Engineer: The target is a putative endonuclease from Bacteroidota: MYFAYILFSPERNKYYIGSCQDIEDRIRKHNTNHNGFTGKTGDWVLKWKEQHLDKASALKREKQIKNWKSRIMIEKLIRA

The starting design is a 77-residue minibinder: VTEAELDALFAEANAALNALIEKAGLENDPDPDAEYPGITGYVYRKFREADRLAMKGGDKDTIASILRFVIEQARSN

The predicted pose of the binder on its target:
Amino acid sequence: MYFAYILFSPERNKYYIGSCQDIEDRIRKHNTNHNGFTGKTGDWVLKWKEQHLDKASALKREKQIKNWKSRIMIEKLIRA
Amino acid sequence: VTEAELDALFAEANAALNALIEKAGLENDPDPDAEYPGITGYVYRKFREADRLAMKGGDKDTIASILRFVIEQARSN
């Protein structure tokens, strides 16, 4: 079971797009002092997730959303 | 212009722009503030202009016009 997901940081006013098997664990890691894209203790909030049967499908969806380069498209997906 | 038509234009413009970036041999940088040289950069900045206008609740006909221009330019280059 895999997920594509979108987080939002109100402090940074930024979205983060990723994929994982364990969404609760991944959100916890994003919000701790972890060396990665989200690198500091943060205020990342889950805004959207989508279940995928395999890793390849989740990664393809993640790349698709990242390549939108459009905040309006992300926000419409979240509200859909 | 309807909301559904505008959504379709954003998707089409995004696809055309990403194809242009690849055709130009450029790395497709996921950072919305990425800069590209030449005509690719110009078309990208127009796409971002449409996105910013939509975020401000701007005129849908104006946004659609910009997106149609992006599609035309990306496919012509």
């Amino acid at each position: 079971m895999y997920f594509a997901y979108i987080l939002f940081s109100p402090e940074r006013n930024k979205y983060y797009i990723g994929s994982c098997q364990d969404i609760e664990d991944r959100i916890r890691k994003h919000n701790t002092n972890h060396n990665g894209f989200t690198g500091k203790t943060g205020d990342w909030v889950l805004k959207w997730k989508e279940q995928h049967l395999d890793k390849a499908s989740a990664l393809k969806r993640e790349k698709q959303i990242k390549n939108w380069k459009s905040r309006i498209m992300i926000e419409k997906l979240i509200r859909a | 212009v309807t909301e559904a038509e505008l959504d379709a234009l954003f998707a089409e413009a995004n696809a055309a722009l990403n194809a242009l970036i690849e055709k130009a041999g450029l790395e497709n940088d996921p950072d919305p503030d990425a800069e590209y040289p030449g005509i690719t950069g110009y078309v990208y900045r127009k796409f971002r202009e449409a996105d910013r206008l939509a975020m401000k609740g701007g005129d849908k006909d104006t946004i659609a016009s910009i997106l149609r221009f992006v599609i035309e330019q990306a496919r012509s280059n």

How does it sit?

Analyst: Every structure and binding outcome here is computed, not measured. In the binder's first helix, E3 and D7 form salt bridges with target K76, and F10 lies against target I72 and M73. Binder N14 and N18 hydrogen-bond to the target's backbone. From the binder's loop, N28 and P30 reach target K69 and K66, respectively. Its second helix lays Y44, F47, D51, A54 and M55 along target K69 to I72 and E75.

Engineer: The first round is D51T. The aspartate hydrogen-bonds to target S70 and the backbone of R71 and I72. Claim: the variant binds better than the start. Agree or disagree?

Analyst: Disagree; it is predicted to bind worse, and its placement is uncertain. Threonine probably lacks the reach and charge to hold that loop and backbone together.

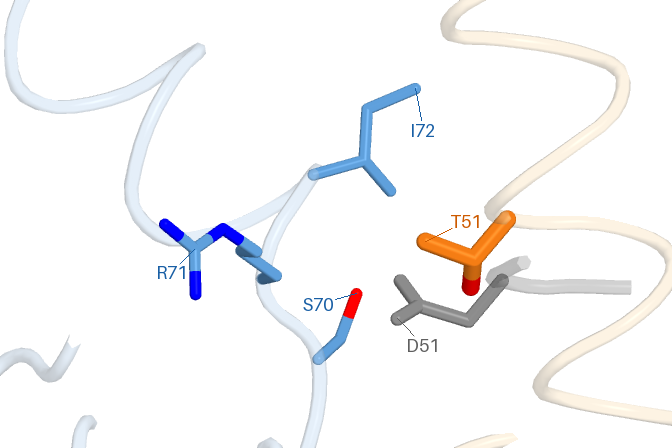
D51T is shown with the old side chain gray, the new one orange, and target S70, R71 and I72 blue. These views use one predicted model apiece and draw its polar contacts as dashes; the discussion ignores those that don't recur across predictions.

Engineer: F47K+A54G changes second-helix residues touching target S70 and I72, respectively. What is the predicted consequence for binding?

Analyst: Decline. No reliable pose emerges. Lost packing, added positive charge or glycine's flexibility could each contribute, but the substitutions cannot be separated.

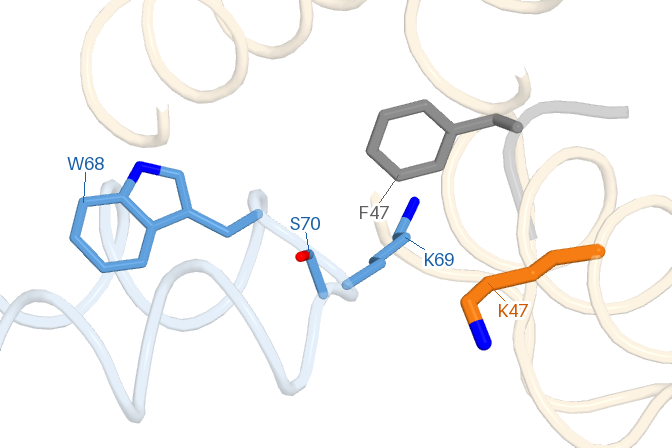
F47K is laid onto the earlier pose beside target W68, K69 and S70.

Engineer: P30D replaces a loop proline resting against target K66. Is binding enhanced?

Analyst: Yes, enhanced in the prediction, so this becomes the running best. The aspartate keeps the contact and adds a salt bridge to that lysine, which probably explains the gain.

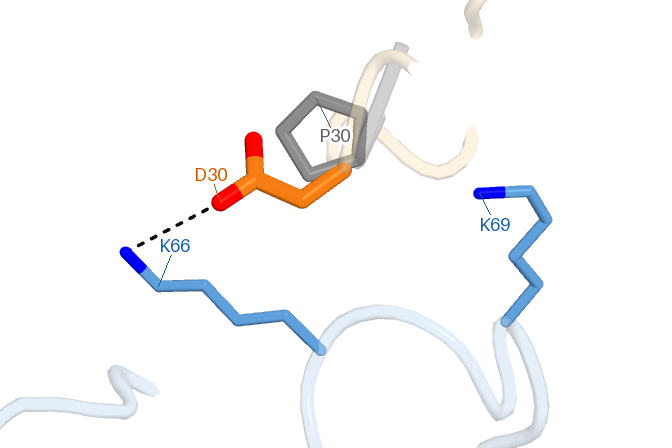
P30D appears with target K66 and K69.

Engineer: Is D51N, at the aspartate bonded to target S70, R71 and I72, likely to hurt the interaction?

Analyst: Yes, it is expected to hurt badly, and the pose is unresolved. Asparagine is similar in size but neutral, with a hydrogen-bond donor replacing one acceptor. That suggests the carboxylate itself matters.

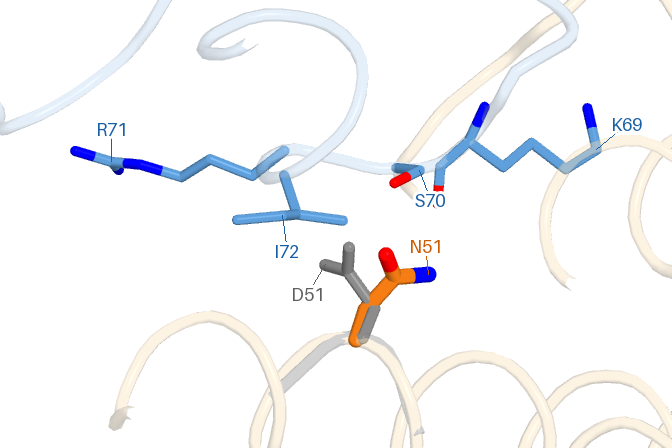
D51N is overlaid on the earlier pose near target K69, S70, R71 and I72.

Engineer: A54L changes the alanine against target I72. Claim: it binds better than the running best. Agree or disagree?

Analyst: Disagree; predicted binding is far worse, with no dependable placement. Leucine may be too bulky where the helix approaches the target closely.

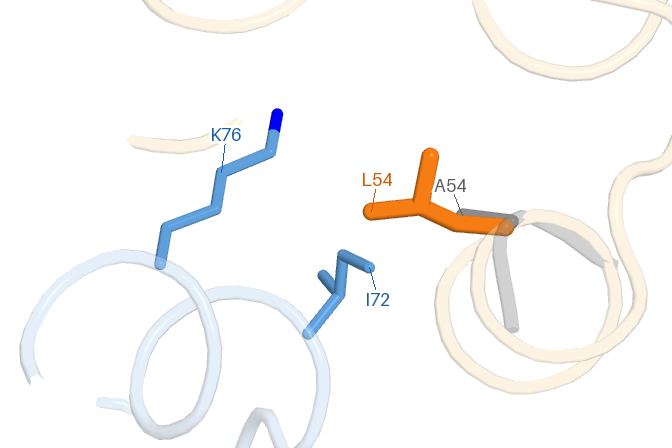
A54L is superimposed on the earlier pose with target I72 and K76.

Engineer: R48E replaces a second-helix arginine that hydrogen-bonds to the backbone of target K69. What is the consequence, briefly?

Analyst: A large predicted decline, leaving the new contacts unclear. Glutamate cannot donate a hydrogen bond as arginine does, which may outweigh any attraction to this basic surface.

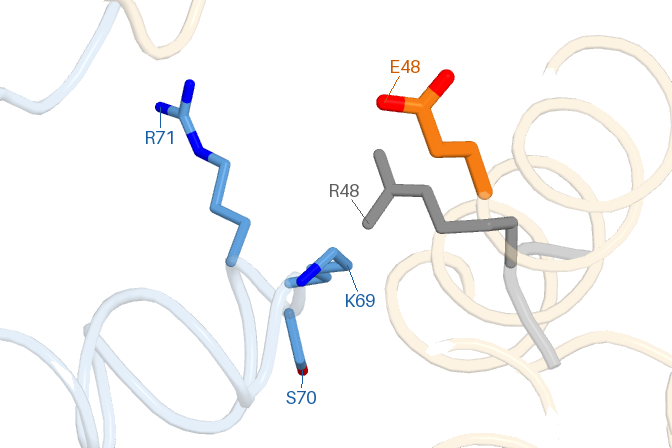
R48E is shown beside target K69, S70 and R71.

Engineer: In L17V+D51N, the first-helix leucine grazes target K69, while the aspartate holds target S70 through I72. Is binding enhanced?

Analyst: No, greatly diminished in the prediction, without a settled pose. D51N alone has a similarly large effect, so the valine's part is unknown.

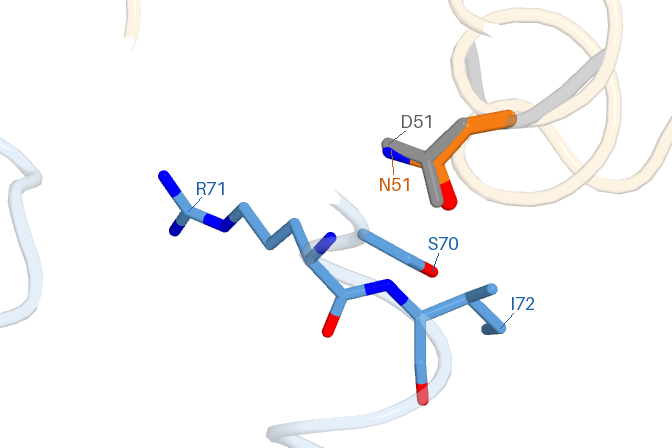
D51N is placed on the earlier pose alongside target S70, R71 and I72.

Engineer: N18Q lengthens the side chain bonded to the backbone of target N67. Is that likely to hurt?

Analyst: Yes, computed binding suffers severely, and the binder cannot be placed reliably. The amide remains, so the extra methylene probably upsets the hydrogen-bond geometry.

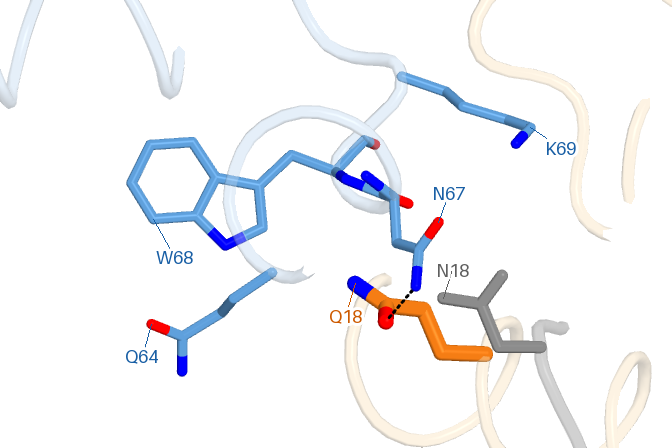
N18Q appears with target Q64, N67, W68 and K69.

Engineer: D30F replaces the loop aspartate paired with target K66. Claim: it beats the running best. Agree or disagree?

Analyst: Disagree; it is modelled to bind worse, with uncertain contacts. Phenylalanine cannot form the salt bridge, suggesting that charge serves this position better than bulk.

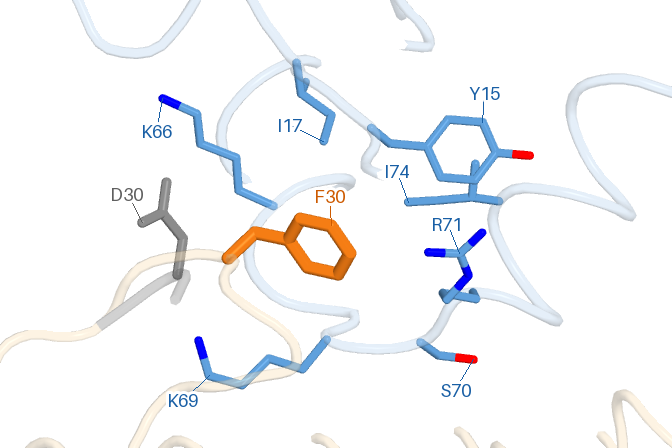
D30F is shown among target residues including Y15, I17, K66 and K69.

Engineer: Y36E changes a loop tyrosine that only brushes target K69. How would you sum up the effect?

Analyst: A steep predicted decline, with no clear pose. So slight a contact does not explain it; the ring might support the binder's own loop.

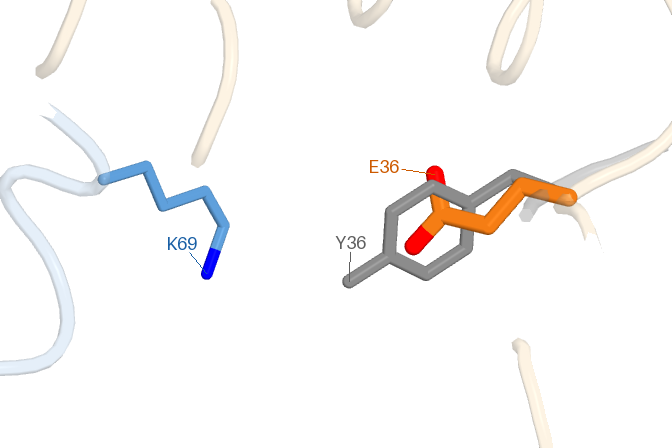
Y36E is laid onto the earlier pose near target K69.

Engineer: N18Y+D51T alters the residues bonded to target N67 and to target S70 through I72. Is binding enhanced?

Analyst: No, it is predicted to be much diminished, and no trustworthy arrangement appears. Both sets of hydrogen bonds may be disrupted, though the tyrosine's share is not isolated.

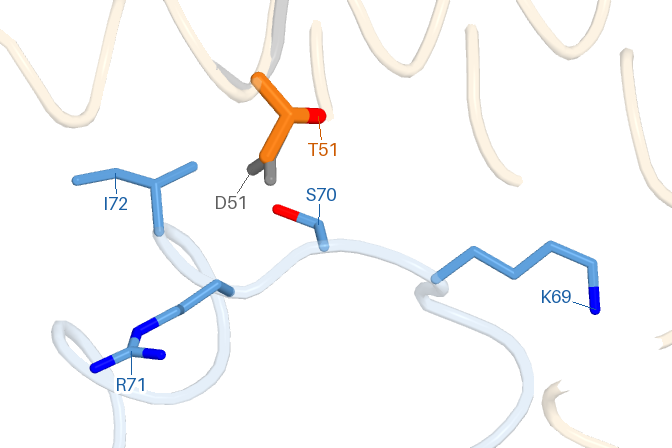
D51T is overlaid on the earlier pose with target K69, S70, R71 and I72.

Engineer: N14W replaces an asparagine that touches target W68 and bonds to the backbone of N67 and W68. Is it likely to hurt?

Analyst: Yes, the expected loss is large, and the placement is doubtful. A bulky indole probably cannot reproduce the small amide's close backbone bonds.

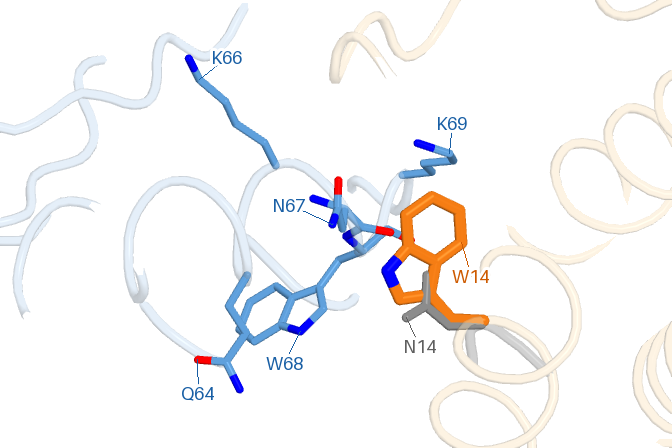
N14W is superimposed on the earlier pose near target residues including N67 and W68.

Engineer: In N28D+D51A, the loop asparagine hydrogen-bonds to target K69, and the aspartate to target S70 through I72. Claim: the variant binds better. Agree or disagree?

Analyst: Disagree; computed binding is far worse, with no firm pose. Alanine's side chain cannot hydrogen-bond, a plausible cause, but neither substitution is seen alone.

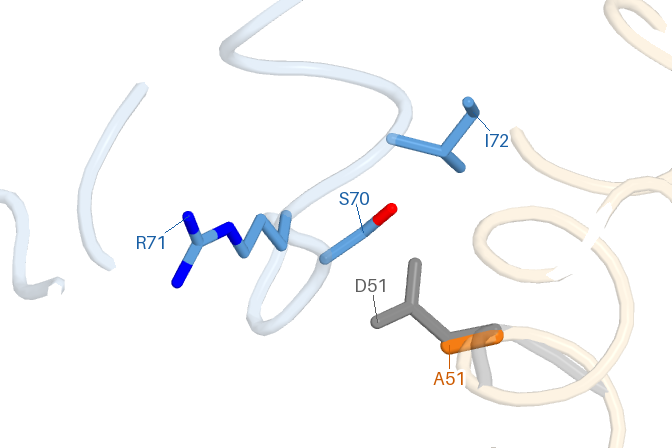
D51A is placed on the earlier pose beside target S70, R71 and I72.

Engineer: Y44E replaces the second-helix tyrosine lying against target K69. What is the consequence, in short?

Analyst: A sharp decline in modelled binding, with contacts undetermined. The ring probably gives the lysine's hydrocarbon stem a surface that an opposite charge cannot replace.

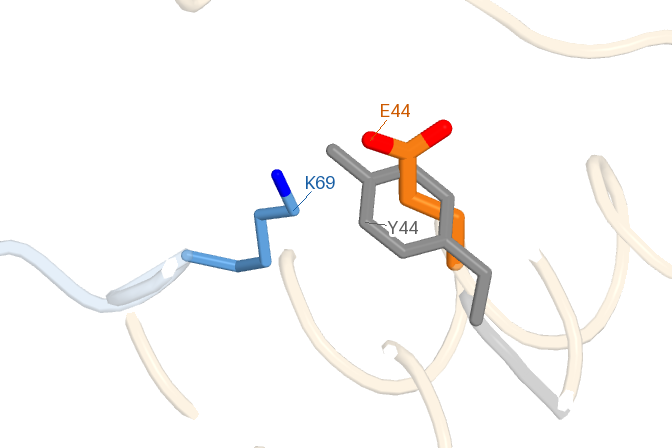
Y44E is shown with target K69.

Engineer: F47W enlarges a ring that touches target K69 and S70 in the running best. Is binding enhanced?

Analyst: No, strongly diminished in the prediction, and the pose is unreliable. Tryptophan is still aromatic, so the position may need phenylalanine's particular size and shape.

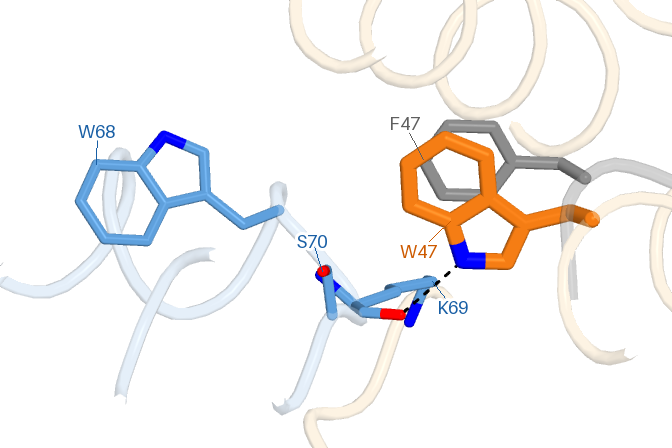
F47W appears beside target W68, K69 and S70.

Engineer: P32E replaces a loop proline with no consistent target contact. Is it likely to hurt?

Analyst: No, it is predicted to help greatly, and it joins P30D in the running best. The glutamate forms a salt bridge with target R71, while binder D31 and D33 gain bridges to target K14. Binder R48 also comes near the like charge of target R71. Added negative charge and a freer loop may together outweigh that repulsion.

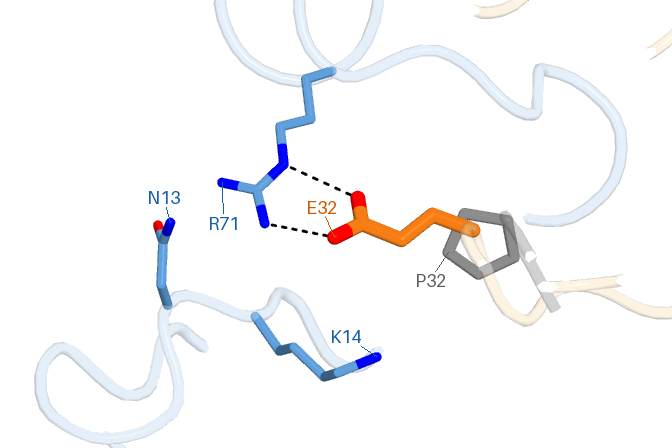
P32E is shown with target N13, K14 and R71.

Engineer: E27P+G58A changes two loop residues, neither in lasting contact with the target. Claim: it binds better than the running best. Agree or disagree?

Analyst: Agree, it is predicted to bind better, and both substitutions are kept. Neither new residue holds a target contact, and binder D31 loses its bridge to target K14, so contacts do not explain the gain. Either substitution might stiffen its loop.

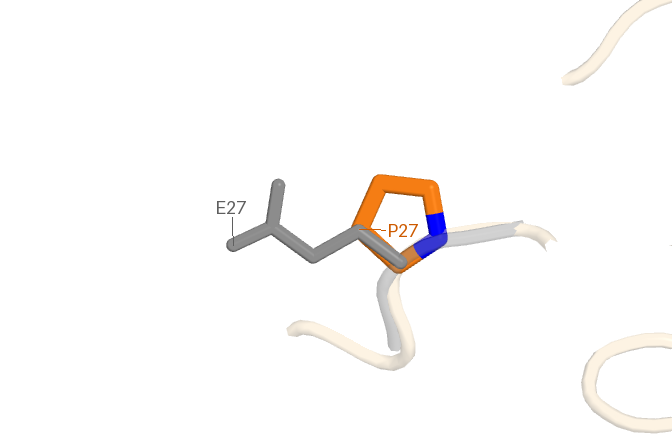
E27P is shown with no target residue close enough to draw.

Engineer: Which design is best overall?

Analyst: The one carrying E27P+P30D+P32E+G58A: VTEAELDALFAEANAALNALIEKAGLPNDDDEDAEYPGITGYVYRKFREADRLAMKGADKDTIASILRFVIEQARSN

Its predicted binding is far better than the start's, with moderate confidence in the interface. In this model, binder E32 pairs with target R71, and binder D30 still touches target K66, though without the earlier salt bridge.

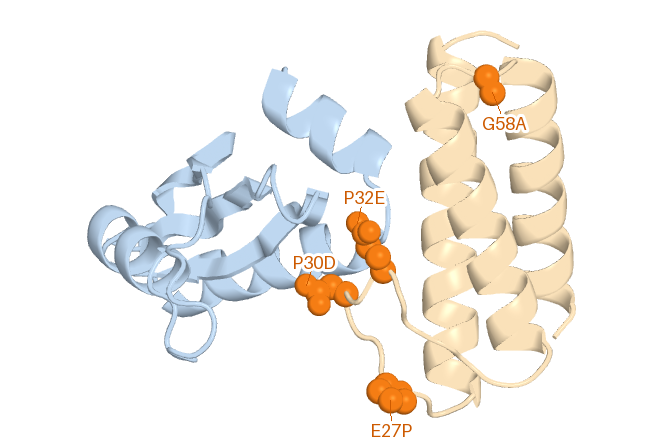
The whole final complex shows the target pale blue, the binder pale orange, and side chains that differ from the start as orange spheres.

Engineer: What does this target want from a binder?

Analyst: The predictions favor precise hydrogen bonding to the target's backbone from N67 to I72. On the binder, that means aspartate at 51, short amides at 14 and 18, and arginine at 48. They also favor binder Y44 and F47 against target K69 and S70, and a small alanine at 54 beside target I72. Binder E3, D7, F10 and M55 supply further salt bridges and packing, though no round varies them.

The modelled gains come from the binder's loops: acids at 30 and 32 facing target K66 and R71, and P27 together with A58. The predictions argue against adding acids indiscriminately, since glutamate fares badly at 36, 44 and 48. They also argue against replacing D51 or enlarging the side chains at 14, 18, 47 and 54.